Side-chain swaps in a nanobody against a Blautia winged helix-turn-helix regulator

The target is a winged helix-turn-helix transcriptional regulator from Blautia, possibly just one domain of it: MLNRKDFLFMKILYKEKCTSYFISMTMREVAAEVGTSKSTVYRSFLKLLEKGLIKKGCLSEKAETYYLTEKGIKTIENGGYEEC

The starting design is a nanobody (VHH): QVQLVESGGGLVQAGGSLRLSCAASGFTSRIVMVWWYRQAPGKEREWVAAILADSTVGWYADSVKGRFTISRDNAKNTVYLQMNSLKPEDTAVYYCNVDVFNPGGDLLEYWGQGTQVTVSA

Folding the sequences together gives this model.
């Protein structure tokens, strides 16, 4: 189940136009964007990768990068969020 | 002291417009996302719109797409919800909600007290 952090991070990728293998962001960049730790982003990205909402992009100076898949884009465009 | 203050609600005829404001003050950490929710009597609270604090791109629920626009004014630390072509089913208390990361990396949410919007037939 997706939560508010999952949607926040996907919206960050969308805002930065990270929607392709070649236009993608590292976890460190996402963490810096919102002012949180890389480990917080990592825990969310594991879930997003498993669900096919993001994929790995091209390496950026030896760091892994990530981008929204078509499924990920549709998920945030529908605007759903998990309510506790 | 952290505060979110909604304003701009009121009574309006169907087809009319209102602009809601959400003014934030007292936050020591940066707000990362702003949401608008609404709740009509006897119904579950529903999401209406969202915007990243540093973006001009908004997201909207299907029921309001094309009619509502979320925007922000960084200088005033204020977010707006422009509601056009209002319908009686838009009648609800509208809440703003913000996400903030604390130093420990937890995502915290804060809610305003809400502003009533009533759309008459």
């Amino acid at each position: 189940m997706l939560n508010r952090k999952d949607f926040l991070f996907m919206k960050i990728l969308y805002k930065e136009k990270c929607t392709s293998y070649f236009i993608s962001m590292t976890m460190r960049e996402v963490a810096a964007e919102v002012g949180t730790s890389k480990s917080t982003v990592y825990r969310s990205f594991l879930k997003l990768l498993e669900k096919g909402l993001i994929k790995k992009g091209c390496l950026s100076e030896k760091a892994e990068t990530y981008y929204l898949t078509e499924k990920g884009i549709k998920t945030i465009e529908n605007g759903g969020y998990e309510e506790c | 002291q952290v505060q979110l203050v909604e304003s701009g609600g009121g009574l309006v005829q169907a087809g009319g417009s209102l602009r809601l404001s959400c003014a934030a003050s007292g936050f020591t950490s940066r707000i990362v996302m702003v949401w608008w929710y609404r709740q009509a009597p006897g119904k579950e609270r529903e999401w209406v719109a969202a915007i990243l604090a540093d973006s001009t791109v908004g997201w909207y629920a299907d029921s309001v797409k094309g009619r509502f626009t979320i925007s922000r004014d960084n200088a005033k630390n204020t977010v707006y919800l422009q509601m056009n072509s209002l319908k009686p089913e838009d009648t609800a208390v509208y809440y703003c909600n913000v996400d903030v990361f604390n130093p420990g990396g937890d995502l915290l949410e804060y809610w305003g007290q809400g502003t009533q919007v009533t759309v008459s037939a």

Numbering runs sequentially along each chain, not by an antibody scheme. All structures and binding effects here are computed, not measured.

The nanobody sits against the target helix carrying R4, L8 and K11. Its CDR1 reaches the target's E33 and V34, CDR2 lies along K11 to K15, and CDR3 spans R4 to T36. Framework residues meet the target's R4 and the stretch from E77 to Y81. Each candidate is made from the best design so far and compared with it. Swaps are always in the binder.

In CDR2, D54 only grazes the target's K15. What does D54N do to binding?

Result: Predicted binding is about unchanged, and the swap is not kept. N54 hydrogen-bonds to the target's E33, but this brings no clear advantage.

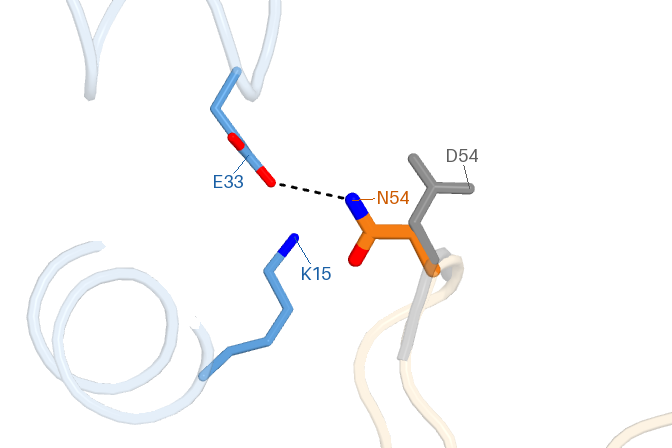
D54N near the target's K15 and E33, with the old side chain gray, the new one orange and target residues blue. Here and below, any dashes link polar atoms that lie close in one sampled model; a bond that most other predictions lack is treated as absent in the text.

F101 in CDR3 rests against the target's L8, F9, V34 and T36. Is F101D likely to hurt the interaction?

Result: Yes, it is predicted to hurt badly, and D101 has no reliable placement. A small, charged side chain is probably a poor substitute for a ring on this largely nonpolar patch.

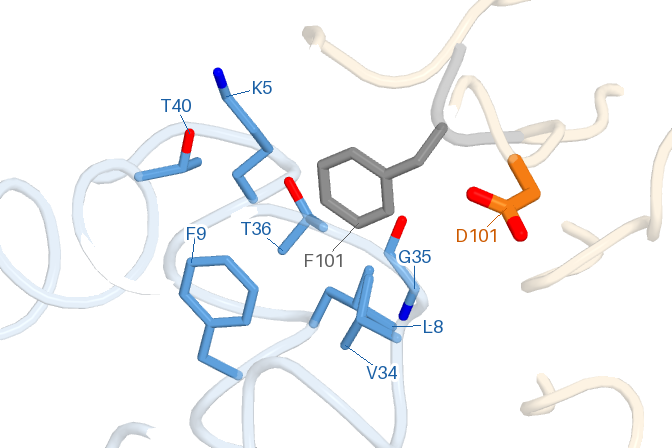
F101D with the target's L8, F9, V34 and T36.

In CDR1, V32 touches the target's L8 and V34, and M33 touches L8 and K11. How does V32P+M33D affect affinity?

Result: Predicted affinity falls sharply, and the binder's position becomes uncertain. Proline may distort the loop, or aspartate may sit badly beside the target's L8; the effects cannot be separated.

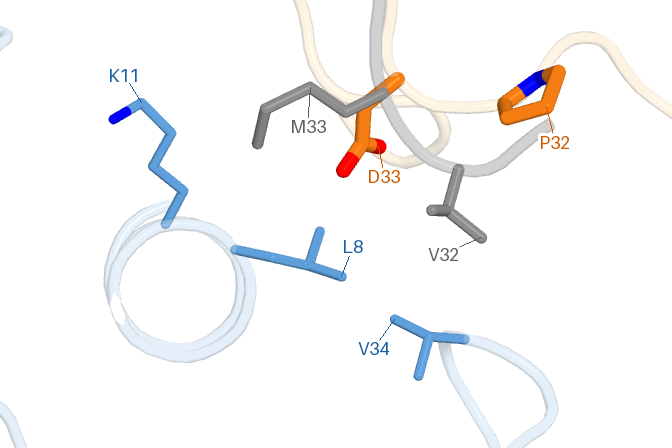
V32P+M33D, overlaid on the earlier design's pose, with the target's L8, K11 and V34.

L52 in CDR2 lies against the target's K11, I12 and K15. Is L52I tolerated without loss of affinity?

Result: Yes, predicted affinity holds about level, though the swap is not adopted. I52 keeps the target's K11 and I12 but loses K15, suggesting that either hydrophobic shape serves.

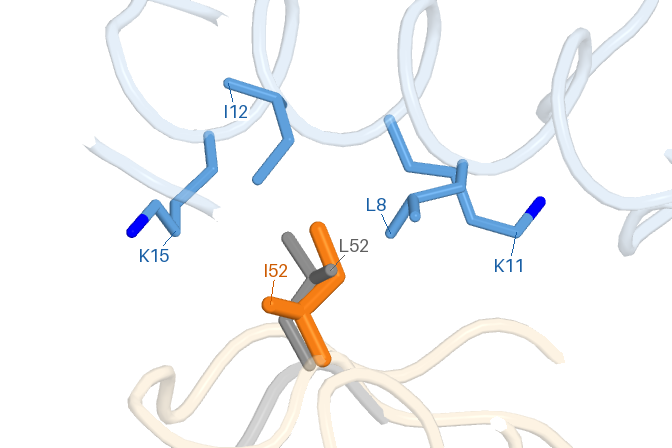
L52I with the target's L8, K11, I12 and K15.

M33 leans on the target's L8 and K11. What is the likely effect of M33Q?

Result: A predicted gain in binding, making this the best design so far. Q33 hydrogen-bonds to the target's K11, while the binder's L107 picks up L8 and its L52 loses I12. Glutamine probably suits the spot because it has roughly methionine's reach and can accept a bond from lysine.

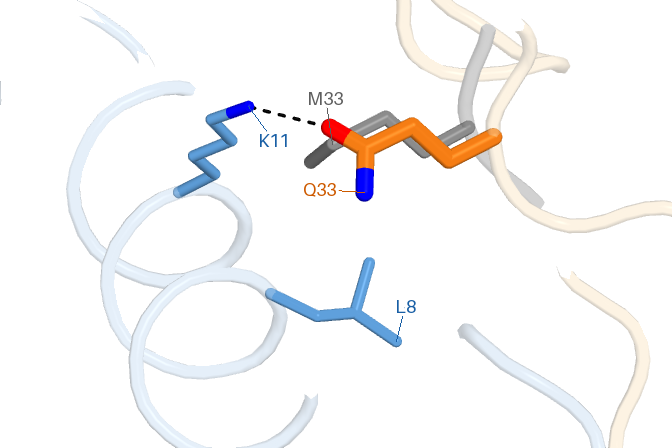
M33Q with the target's L8 and K11.

G105 in CDR3 just brushes the target's K5, T36 and T40. True or false: the G105D candidate and the best design so far bind about equally?

Result: False; the candidate is predicted to bind worse. D105 hydrogen-bonds to the target's T36 and S37, but the binder's L107 loses L8 and its E109 no longer nestles against R4. The added side chain may shift CDR3, costing more than the new bonds repay.

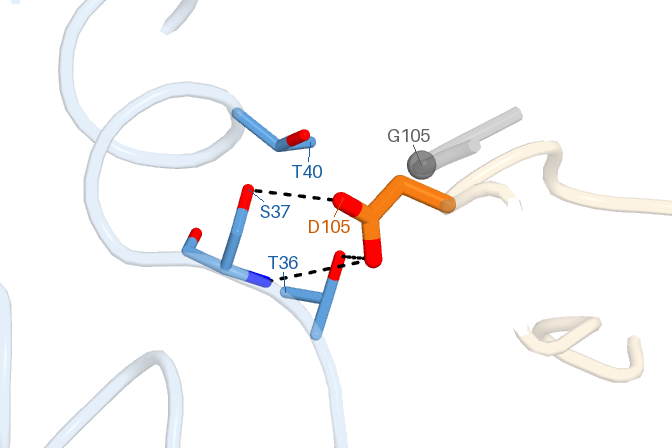
G105D with the target's T36, S37 and T40.

W59 in CDR2 covers the target's K11, Y14 and I76 and hydrogen-bonds to the I76 backbone. What does W59H do to binding?

Result: It greatly impairs predicted binding, leaving no dependable pose. The smaller, more polar histidine probably cannot span the surface that tryptophan covers.

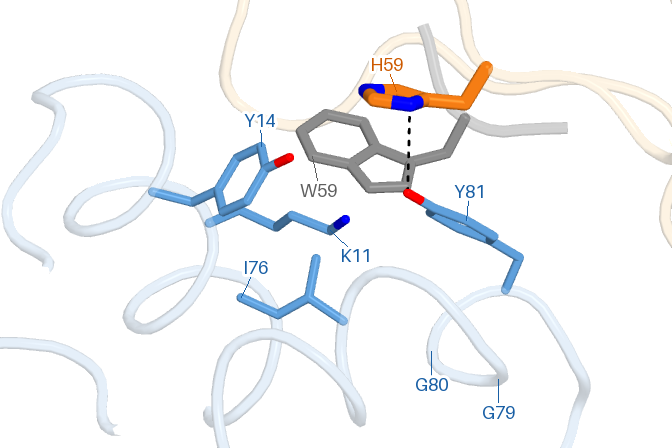
W59H with the target's K11, Y14, I76 and Y81.

D54 still makes only glancing contact with the target's K15. Is D54P likely to hurt the interaction?

Result: Yes, the predicted loss is large, and the pose is uncertain. Since asparagine is tolerated here, the likelier cause is proline's constraint on the CDR2 backbone rather than the missing charge.

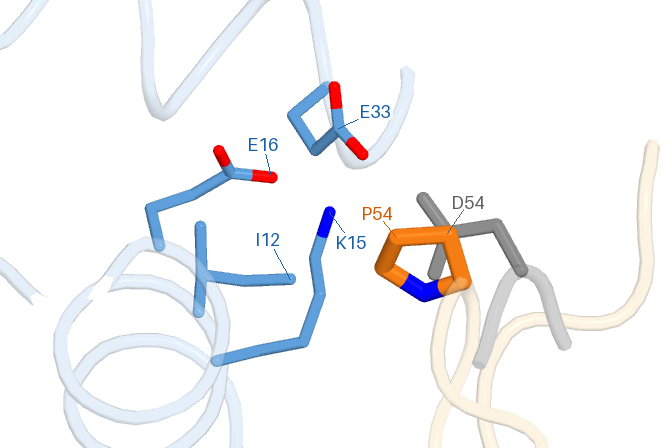
D54P with the target's I12, K15, E16 and E33.

In CDR3, N97 hydrogen-bonds to the target's R4, and F101 contacts K5, L8, F9, V34 and T36. How does N97V+F101Y affect affinity?

Result: Predicted affinity decreases. V97 makes no lasting contact, and Y101 gives up the target's K5 and F9 while gaining G35. Elsewhere, the binder's S55 loses K15 and its L107 loses R4, despite new bonds from its K65 and G105. The lost amide, the added hydroxyl or both could be responsible.

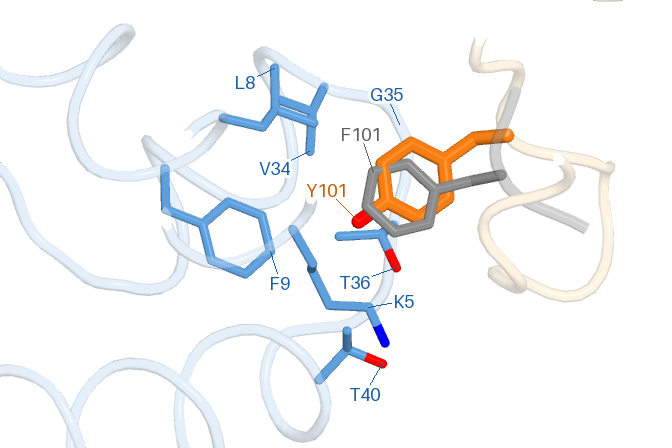
F101Y, from N97V+F101Y, with the target's K5, L8, F9, V34, G35 and T36.

E109 in CDR3 lies against the target's R4 and forms a salt bridge with it. Is E109Q tolerated without loss of affinity?

Result: Yes, predicted affinity even improves, and this becomes the best design so far. Q109 stays against R4 without the salt bridge. The contacts do not explain the gain, though with the binder's D99 already paired to R4, another acid may be unnecessary.

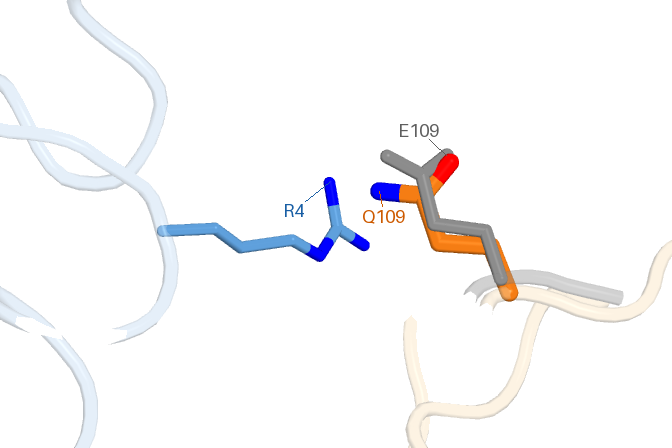
E109Q with the target's R4.

R30 in CDR1 hydrogen-bonds to the backbone of the target's A32 and E33 and touches V34, while V57 in CDR2 has no regular contact. What is the likely effect of R30K+V57L?

Result: A predicted gain, and both swaps are carried forward. K30 keeps only the bond to the E33 backbone, and L57 reaches the target's Y14. That new hydrophobic contact is a plausible cause, but neither swap is tested alone.

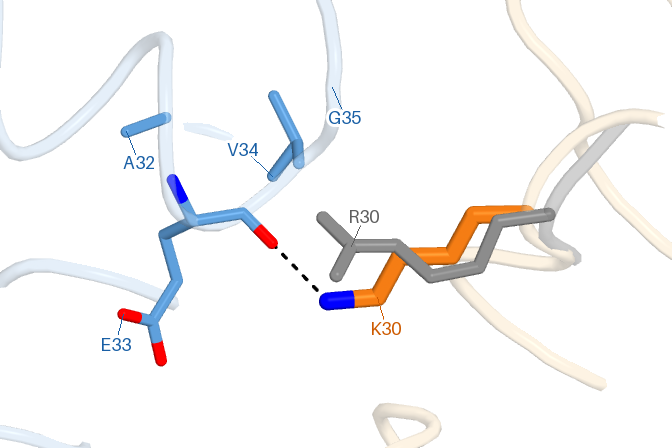
R30K, from R30K+V57L, with the target's A32, E33, V34 and G35.

T56 in CDR2 has no consistent contact with the target. True or false: the T56D candidate and the best design so far bind about equally?

Result: True, according to the prediction, so T56 stays. D56 also stays clear of the target, which probably leaves its charge little to act on.

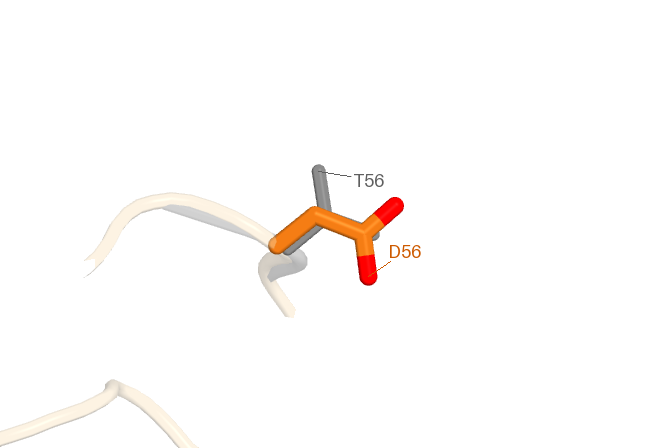
T56D, with no target residue close enough to draw.

F101 sits among the target's K5, L8, F9, V34 and T36. What does F101H do to binding?

Result: It severely weakens predicted binding, and the binder cannot be placed with confidence. A ring alone seems insufficient, as histidine is smaller and more polar than phenylalanine.

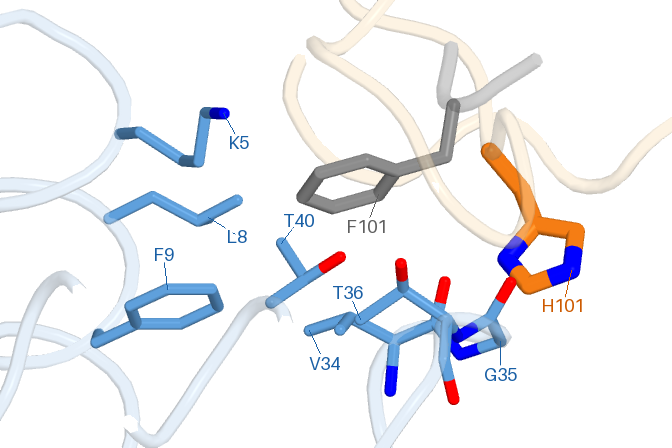
F101H, overlaid on the earlier design's pose, with the target's K5, L8, F9, V34 and T36.

L108 in CDR3 does not stay in touch with the target. Is L108V likely to hurt the interaction?

Result: No, the predicted interaction stays about the same, and L108 is retained. V108 makes no lasting contact either. The binder's W47 gains the target's G79, to no evident benefit.

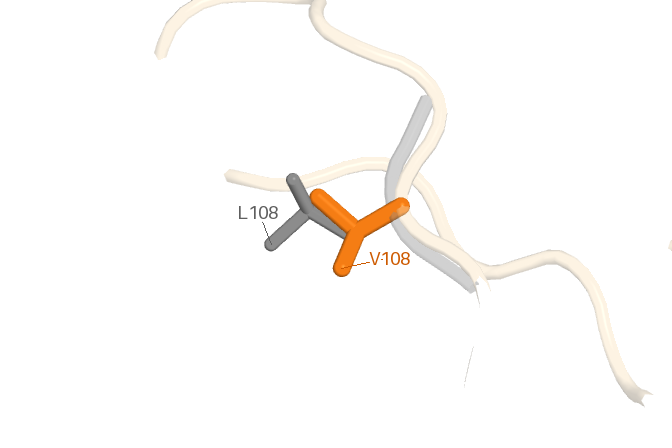
L108V, with no target residue near enough to show.

V32 rests on the target's L8 and V34, and the backbone of G105 now hydrogen-bonds to K5. How does V32L+G105D affect affinity?

Result: Predicted affinity drops. L32 keeps the same partners, while D105 trades the target's K5 for T36 and S37. The binder's F101 loses L8 and its L52 loses I12, although its L57 gains K15 and its Q109 bonds to R4. G105D also fares worse alone, so it is the likelier cause, and the effect of V32L remains unclear.

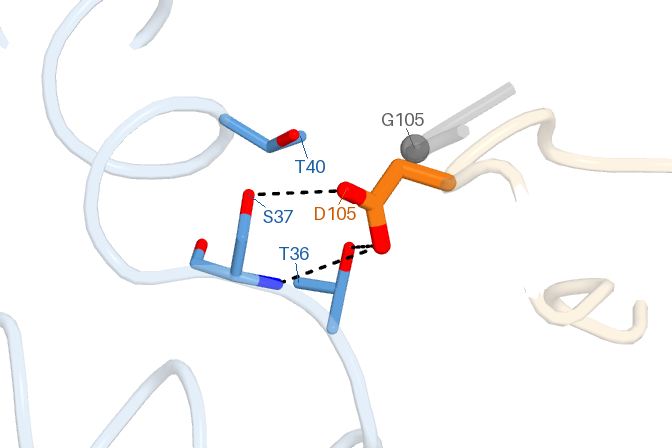
G105D, from V32L+G105D, with the target's T36, S37 and T40.

V100 in CDR3 makes no sustained contact with the target. Is V100T tolerated without loss of affinity?

Result: Yes, with predicted affinity about unchanged, and the swap is not kept. T100 is similar in shape and likewise does not engage the target.

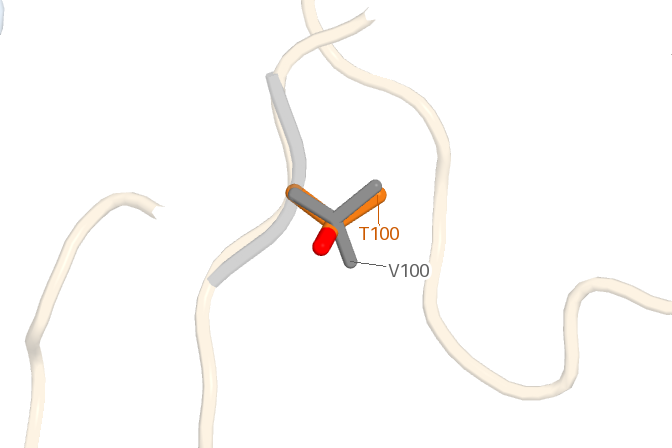
V100T, with no target residue within drawing range.

F101 contacts the target's K5, L8, F9, V34 and T36, and L107 contacts R4, K5 and L8. What is the likely effect of F101P+L107F?

Result: A large predicted loss. P101 touches only the target's G35, and F107 leaves R4 to cover K5, L8, V34 and T36. The binder's D106 gains a salt bridge to K5, while its G105 bonds to T36 instead of K5. The new ring apparently fills part of the vacated patch without making up for F101, though the swaps are not separated.

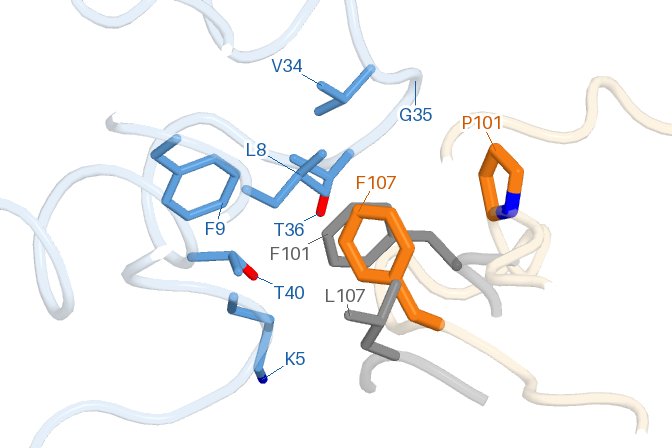
F101P+L107F with the target's K5, L8, F9, V34, G35 and T36.

The best design overall carries R30K+M33Q+V57L+E109Q. It is predicted to bind far better than the start, with a confidently modelled interface: QVQLVESGGGLVQAGGSLRLSCAASGFTSKIVQVWWYRQAPGKEREWVAAILADSTLGWYADSVKGRFTISRDNAKNTVYLQMNSLKPEDTAVYYCNVDVFNPGGDLLQYWGQGTQVTVSA

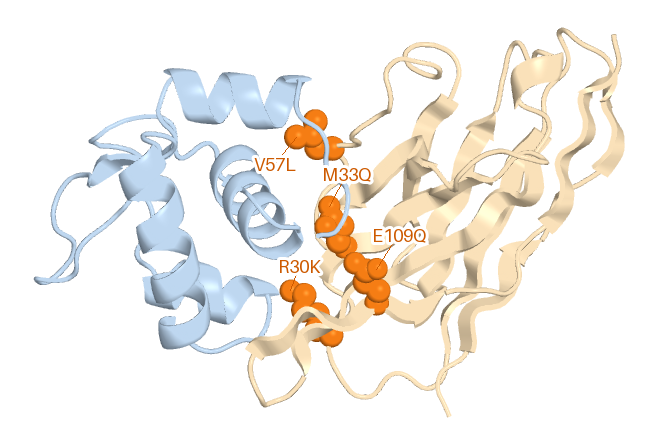
The final complex, with the target pale blue, the binder pale orange and side chains that differ from the start as orange spheres.

Against this target, the predictions favor large, hydrophobic aromatics at two binder positions: F101 on the target's L8, F9 and V34, and W59 across K11, Y14 and I76. Aliphatic side chains fill in around them, with V32 and L107 on the target's L8, leucine or isoleucine at 52 beside I12, and possibly L57 on Y14.

For polar contacts, they favor the binder's Q33 facing the target's K11, and neutral Q109 over glutamate beside R4. That arginine stays held by the binder's W35, Y37, N97 and D99, none of which is tested alone. Binder positions 56, 100 and 108 accept the swaps tried, without gain.

The predictions argue against smaller or more polar replacements for the binder's F101 and W59, proline at 54, the V32P+M33D pair, and aspartate in place of G105, despite its added hydrogen bonds.